A nanobody against the isochorismatase of Thiopseudomonas alkaliphila

A glutamate in a surface loop of the isochorismatase from Thiopseudomonas alkaliphila is the landmark of this site, and much of the starting nanobody's CDR2 gathers around it. All structures and binding outcomes here are computed predictions, with no affinity measurements behind them.

Target sequence: MLMTAEQSLLLLIDMQDKLVAAVDQPQQLVANCQWLLKLSQLLKVPIAATEQYAKGIGPTVAALQPYLEQVTVVDKTVFSCLASADFSQHYPLAQYQQFVLCGIEAHACILQTALQLLAQNKQVFVVVDSISARQPQDTHYALQRMQQQGAVLVTKEMVGFEWLRDAKHPAFKTFSQEFLR

Starting nanobody: QVQLQESGGGLVQPGGSLRLSCAASGLDISSHAMGWFRQAPGKEREFVAMIGRTGRSTDYADSVKGRFTISRDNGKNTVYLQMDSLKPEDTAVYYCAAYSLAGRPVTDPEYYDSWGQGTQVTVSS

A model of the two together, with the target as the first chain:
Amino acid sequence: MLMTAEQSLLLLIDMQDKLVAAVDQPQQLVANCQWLLKLSQLLKVPIAATEQYAKGIGPTVAALQPYLEQVTVVDKTVFSCLASADFSQHYPLAQYQQFVLCGIEAHACILQTALQLLAQNKQVFVVVDSISARQPQDTHYALQRMQQQGAVLVTKEMVGFEWLRDAKHPAFKTFSQEFLR
Amino acid sequence: QVQLQESGGGLVQPGGSLRLSCAASGLDISSHAMGWFRQAPGKEREFVAMIGRTGRSTDYADSVKGRFTISRDNGKNTVYLQMDSLKPEDTAVYYCAAYSLAGRPVTDPEYYDSWGQGTQVTVSS
């Protein structure tokens, strides 16, 4: 099963300053999430975003904010995005078949969201170079569990090439020059 | 429980200025792109302006570019529309709205789910 731009929703989960500061390789994580947001804008793939307890934890990292100006950022206290009524109202599951996940934490909000999406017969793609957790071991076992349940593990470049499909795609030149440096 | 309340409308001469305000309660506007729409008698509601969550991104209908400026103050949970060089064709009820459905055109009122009651702007000869 290949990702298609027409059926995909990129879901950026809980990339808040205070949480990101504590995870493994936070600078690379932010760079890779930014890369995915830029790609989604280039290819007109919808973006959804969430924050956990924003009143207490604070906002999404500044580096990502320019790409979220027209994105409804759903504040939640539950860990799975699907357990949030606000998320379902703004991002109806019926409109998307493929969910492309990035953000934190791999073993918490990412894991619970992925498993509940799979239970709803959705295709779930976890961008492994664009997720993290405080401990690398939590990421490792979260990915193993998600894969065993039918999630597809991908890298950010797999997302780009699968959404484009063809070097003749109108956006491929921009992708090659600005994303594949 | 979501309430968007517009104010600042009124009667103005051509060439004049008005500043509309939209105060929100029950909704944290810092989570949403916000828009202004207007509806003249006998016409469909039309897009006027949009501002992104932090104010970094804006968009305007061609008919108002250069004359209208949208802004926001997230600390006051309020969006503004400064309207300069007003023309009789700007006469309409102006509505503030919260954009809700990411990835859809910000110019389409269908993708806004919280609306104010509107404020009348009348530009008379």

Numbering is sequential along each chain, with no antibody scheme. The glutamate is the target's E69, which takes hydrogen bonds from the binder's R53, T54, R56 and S57. Further along the target, Q70 lies against the binder's M50 and Y99, T72 meets H32 and Y99, and V73 pairs backbone to backbone with S31. Every replacement is made in the binder, and each design is compared with the parent, the best design so far.

The first design makes A102S in CDR3, where alanine only grazes the target's P46, I47, Q70, V71, Y91 and Y96. By the model, it is more likely to bind, and it becomes the parent. Serine hydrogen-bonds to the backbone of I47 and rests against I47 and V71. The hydroxyl probably helps by supplying a polar partner for that backbone while adding little bulk.

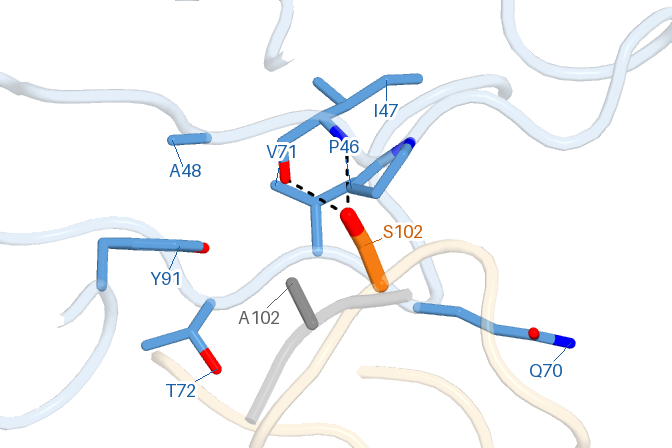
A102S near the target's I47 and V71, with the old side chain in gray, the new one in orange and target residues in blue. These views use one predicted model apiece and draw its polar contacts as dashes; the description keeps to bonds found in a majority of the models.

Next comes S57T in CDR2, at a serine that brushes the target's E69. The predicted chance of binding stays about the same, and the parent stands. Threonine packs against E69, but its extra methyl group seems to earn little beside a charged side chain.

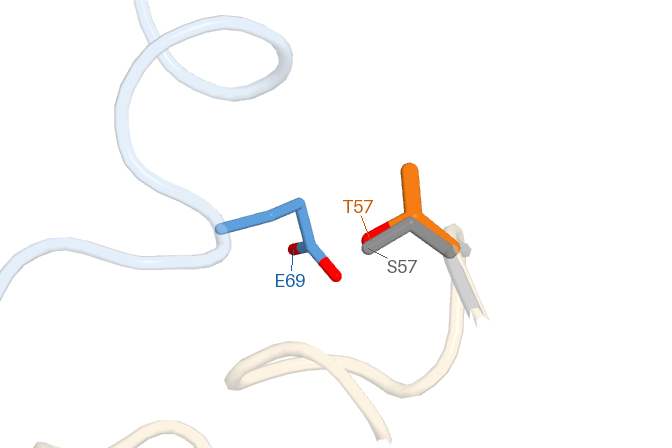
S57T beside the target's E69.

L101I and S102Y arrive together in CDR3. The leucine lightly touches the target's H90, Q95 and Y96, while the serine holds the backbone of I47. The model finds this design less likely to bind, and neither replacement is kept. Isoleucine remains loosely engaged, and tyrosine lies against Q41, I47, Q70 and V71 without the hydrogen bond. Losing that bond is a plausible cause, though the pair cannot be separated here.

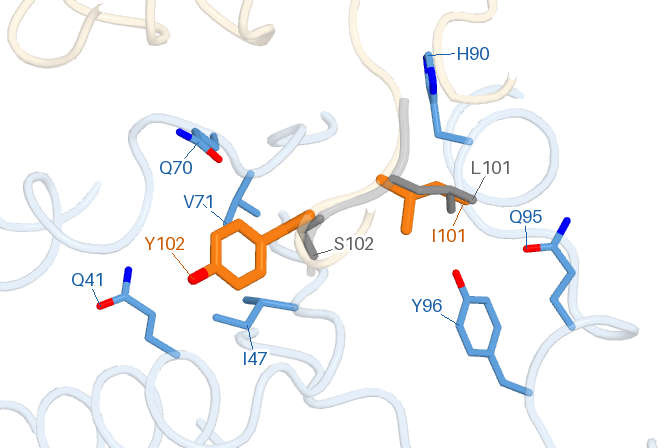
S102Y and L101I among the target's Q41, I47, Q70, V71, H90, Q95 and Y96.

Another design combines H32S in CDR1 with G103F in CDR3. The histidine packs and hydrogen-bonds with the target's T72, and the glycine skims K44 and P46. Binding is predicted to be less likely, so the parent stays. Serine hardly reaches T72. Phenylalanine meets S40, Q41, K44 and I47, and the binder's R104 gains a hydrogen bond to the backbone of K44. These additions may fail to repay the lost hold on T72, or the loop may need glycine's flexibility.

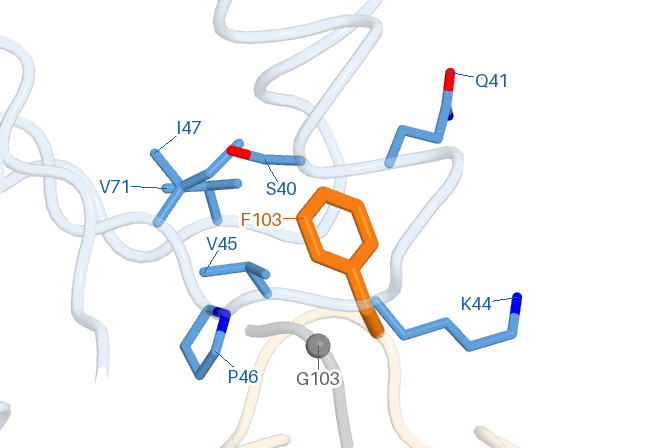
G103F near the target's S40, Q41, K44 and I47.

S31R replaces a CDR1 serine that hydrogen-bonds to the backbone of the target's V73. This design is far more likely to bind, by the model, and takes over as parent. Arginine preserves the bonds to V73, forms a salt bridge with E51 and packs on D75, although the binder's R53 loses its packing on E69. A long, positive side chain appears well matched to these acidic strand residues, which serine does not engage.

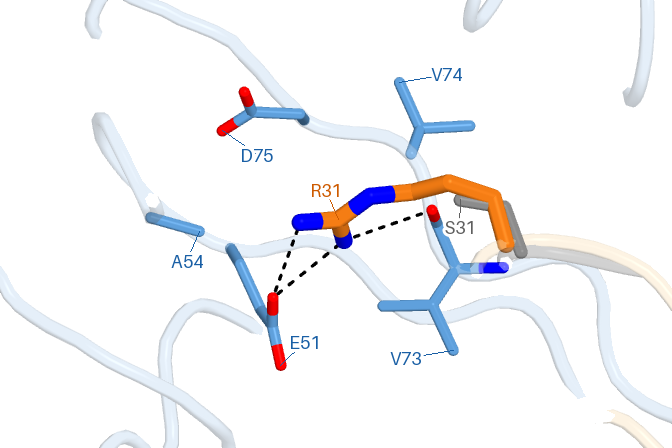
S31R with the target's E51, V73 and D75.

Next door, H32Y exchanges the histidine that packs and hydrogen-bonds with the target's T72. The model sees little difference in the likelihood of binding, and histidine is retained. Tyrosine still packs on T72, but it also lies against the target's H90 and makes its hydrogen bond there instead. One polar ring seems able to stand in for another.

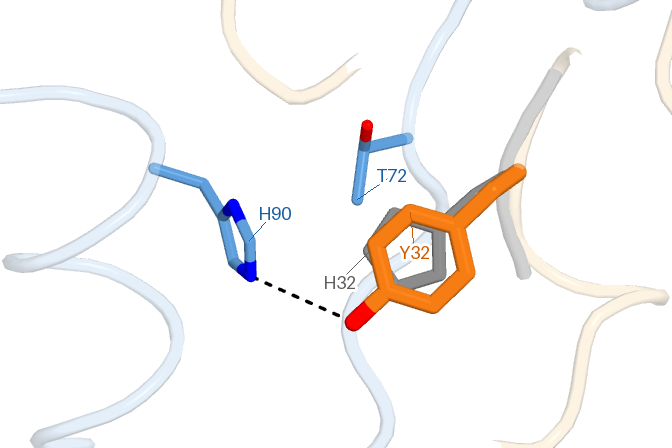
H32Y beside the target's T72 and H90.

R31D reverses the charge of the residue that bridges to the target's E51, packs on D75 and pairs with V73. The result is far less likely to bind in the prediction, and arginine stays. Aspartate keeps the backbone pairing with V73 and packs against it, but the salt bridge is gone. Its negative charge is probably repelled by E51 and D75 as well.

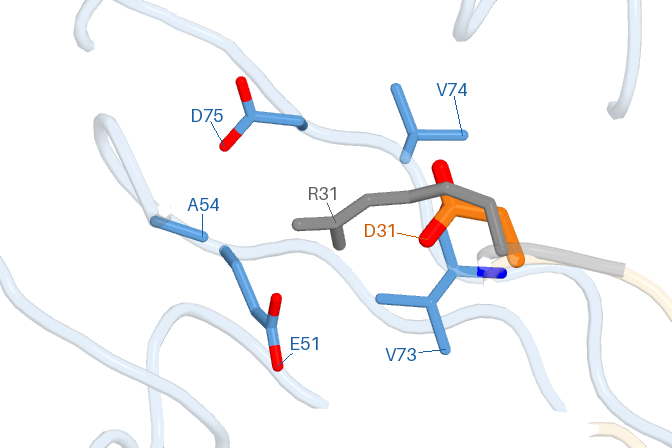
R31D facing the target's E51, V73 and D75.

G52R in CDR2 is then paired with S102L in CDR3. The glycine is in faint contact with the target's E69, and the serine bonds to the backbone of I47 and packs on V71. By the model, binding becomes far less likely, and both replacements are dropped. No reliable arrangement of the complex emerges, so there are no new contacts to interpret. Each replacement enlarges a small residue, and crowding at either could be responsible.

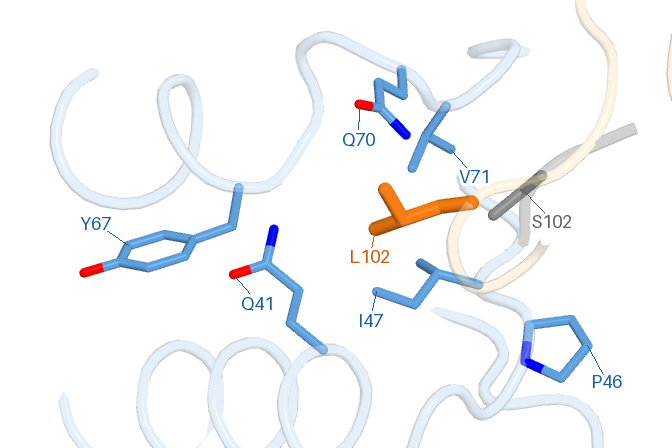
S102L near the target's P46, I47, Q70 and V71.

G52R also appears with S57G, changing two CDR2 residues that only graze the target's E69. The model rates this design far less likely to bind than the parent, which stands. Arginine packs on E69 and Q70 and hydrogen-bonds to Q70, and the binder's D113 gains a bond to the target's H90. However, G57 makes no lasting contact, and the binder's R56 lets go of E69. Moving a glycine from one position to another may disturb the loop's shape at a cost the new contacts cannot cover.

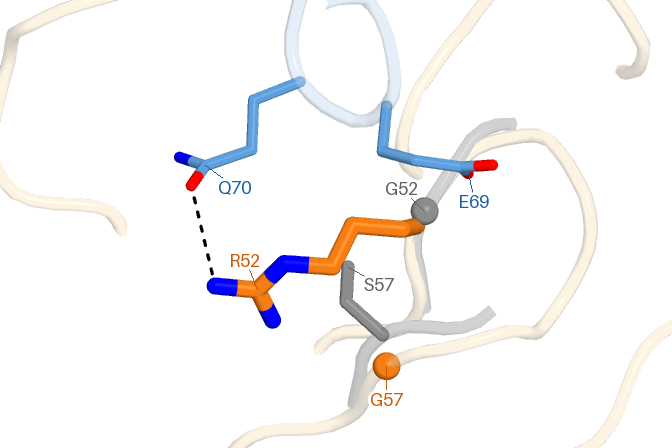
G52R and S57G beside the target's E69 and Q70.

T54H and Y99F change CDR2 and CDR3 at once. The threonine packs on the target's E69 and bonds to it through both side chain and backbone, while the tyrosine packs on Q70 and bonds through its backbone to T72. The design is about as likely to bind as the parent, by the model, and is set aside. Both new residues keep only the backbone bonds, while the binder's G55 gains one to E69 and its R31 and R53 add packing. Neither hydroxyl seems essential, though these gains may mask a loss.

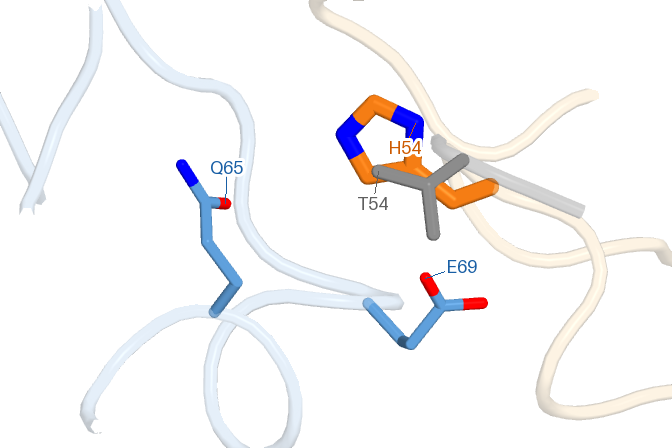
T54H near the target's Q65 and E69.

R56L removes a positive charge from a CDR2 residue that packs on the target's E69 and offers it a backbone hydrogen bond. The modelled likelihood of binding is essentially unchanged, so arginine remains. Leucine preserves both interactions and also touches P66, and the binder's G55 again bonds to E69. The backbone and the nonpolar part of the side chain apparently do the work here.

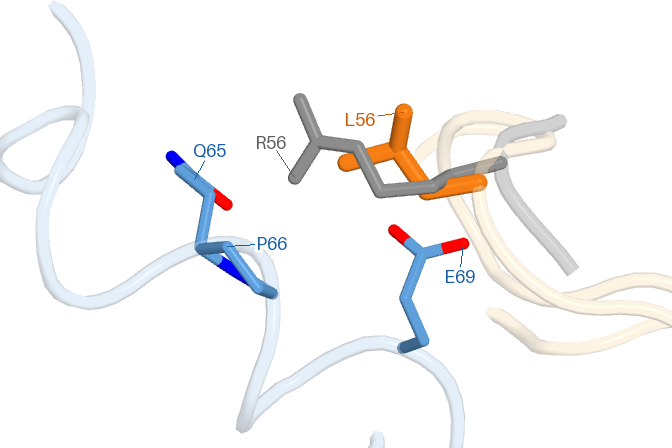
R56L with the target's P66 and E69.

R53K in CDR2 comes with Y99G in CDR3. The arginine hydrogen-bonds to the target's Q65, L68 and E69 and packs on V73, and the tyrosine touches Q70 and T72. This combination is predicted to be far less likely to bind and is not carried forward. The model cannot place the nanobody with confidence. Lysine lacks arginine's broad hydrogen-bonding head, while glycine removes a ring and loosens the loop, so either could account for the result.

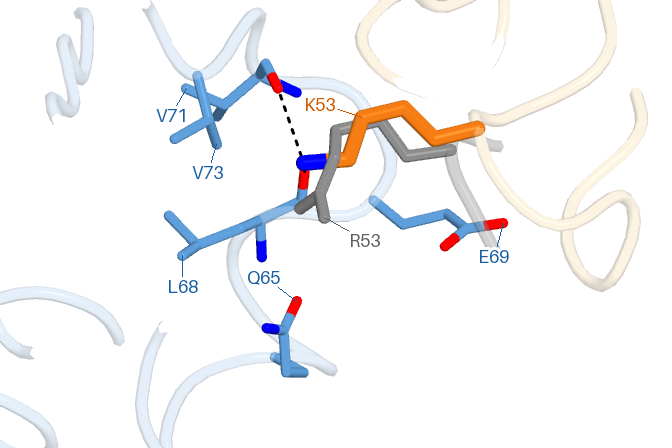
R53K among the target's Q65, L68, E69 and V73.

T54R is combined with L101I. The threonine packs and hydrogen-bonds with the target's E69, and the leucine skims H90, Q95 and Y96. Together they make a design that is more likely to bind, by the model, and it becomes the parent. Arginine keeps the backbone bond to E69 and packs on Q65, while isoleucine settles against P46. The binder's S100 gains a backbone bond to T72, and its R31 and R53 add packing on V73 and E69, respectively. A closer overall fit may explain the gain, but neither replacement can claim it alone.

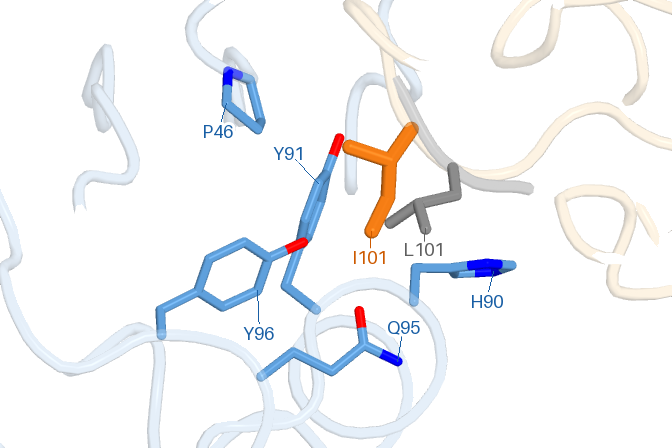
L101I with the target's P46, H90, Q95 and Y96.

S57T returns in this parent, where the serine's backbone hydrogen-bonds to the target's E69. The model judges binding neither more nor less likely to any clear degree, and serine is kept. Threonine adds a side-chain hydrogen bond and packing against E69. With the glutamate already surrounded by partners, further contact may be worth little.

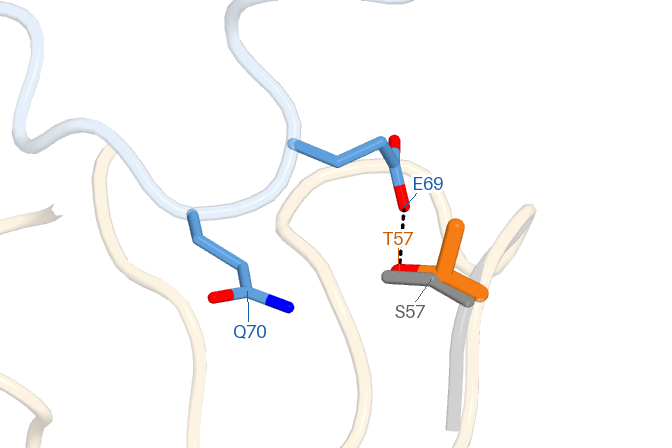
S57T near the target's E69 and Q70.

R31S restores the original serine in place of the arginine that engages the target's E51, V73 and D75. The design is less likely to bind, according to the model, and the parent stands. Only the backbone pairing with V73 survives at this position, and the binder's H32 loses T72. In CDR3, D113 shifts from the target's H90 to Q89, and R104 bonds to Q95. The salt bridge may therefore help hold the neighbouring part of CDR1 in place too.

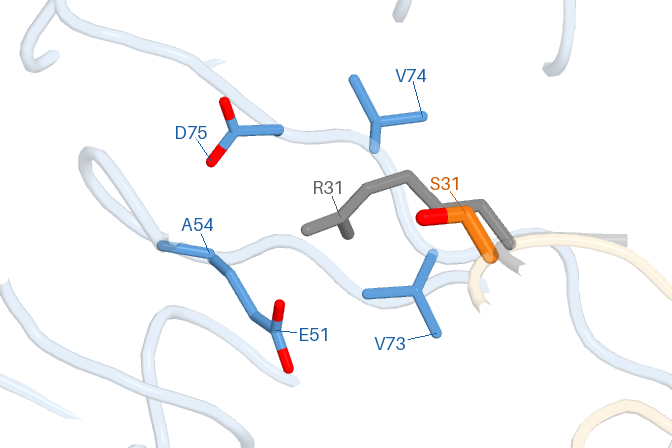
R31S with the target's E51, V73 and D75.

R54K alters the CDR2 residue that packs on the target's Q65 and bonds through its backbone to E69. Predicted binding is about as likely as before, and arginine stays. Lysine reproduces both contacts, which suggests that nothing here depends on arginine's particular head group.

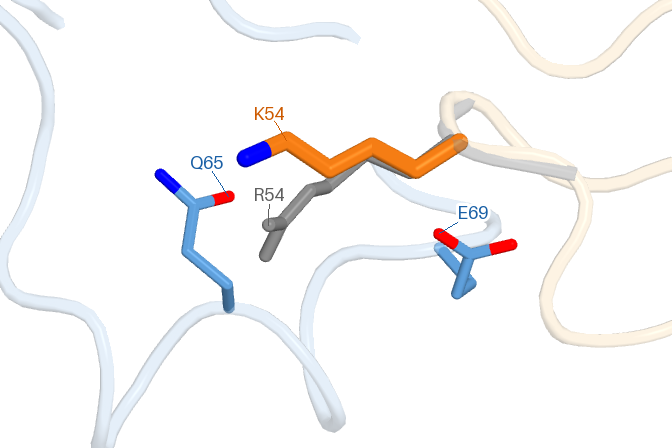
R54K beside the target's Q65 and E69.

S102L is made on its own, replacing the serine that bonds to the backbone of the target's I47 and packs on V71. By the model, the design is far less likely to bind, and it is discarded. Leucine lies against I47, Q70 and V71 but has no hydroxyl to make the bond. Since alanine also lacks one, the size of the loss hints that bulk is a further problem. This replacement could by itself explain the earlier result with G52R and S102L.

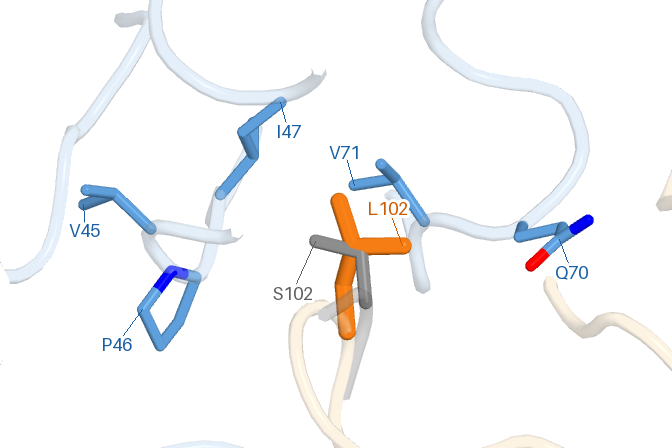
S102L among the target's P46, I47, Q70 and V71.

The best design carries S31R, T54R, L101I and A102S. It is far more likely to bind than the starting nanobody, by the model, and its interface is predicted with confidence.

Final nanobody: QVQLQESGGGLVQPGGSLRLSCAASGLDISRHAMGWFRQAPGKEREFVAMIGRRGRSTDYADSVKGRFTISRDNGKNTVYLQMDSLKPEDTAVYYCAAYSISGRPVTDPEYYDSWGQGTQVTVSS

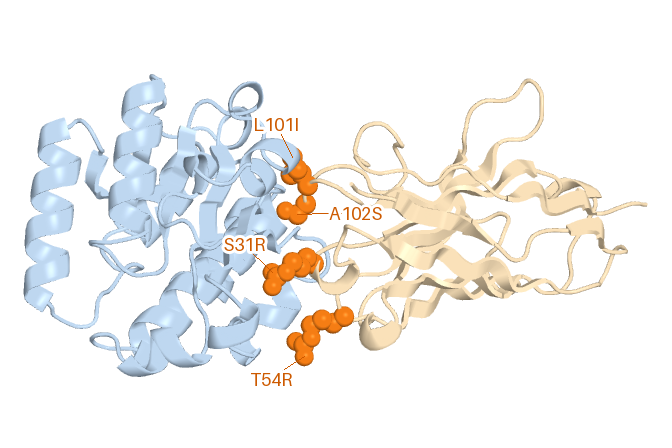
The final complex, with the target in pale blue, the binder in pale orange and the side chains that differ from the start as orange spheres.

The predictions favor two side-chain matches above all. Binder position 31 does best with a long, positive arginine that reaches the target's E51 and D75 while its backbone pairs with V73. Position 102 does best with a small, polar serine that hydrogen-bonds to the backbone of I47. A negative charge at 31 and bulk at 102 are the things to avoid.

Between these positions, the target's E69 is held largely by the backbone of CDR2, which tolerates several side chains at 54 and 56, and serine or threonine at 57. The target's T72 is well served by a polar ring at binder position 32 and by the backbone at 99 and 100. The binder's R54 and I101 are favored as a pair. On less certain evidence from combined replacements, the predictions also favor keeping the binder's R53, a ring at 99 and the glycines at 52 and 103. Larger side chains that merely touch more of this target bring no dependable predicted gain.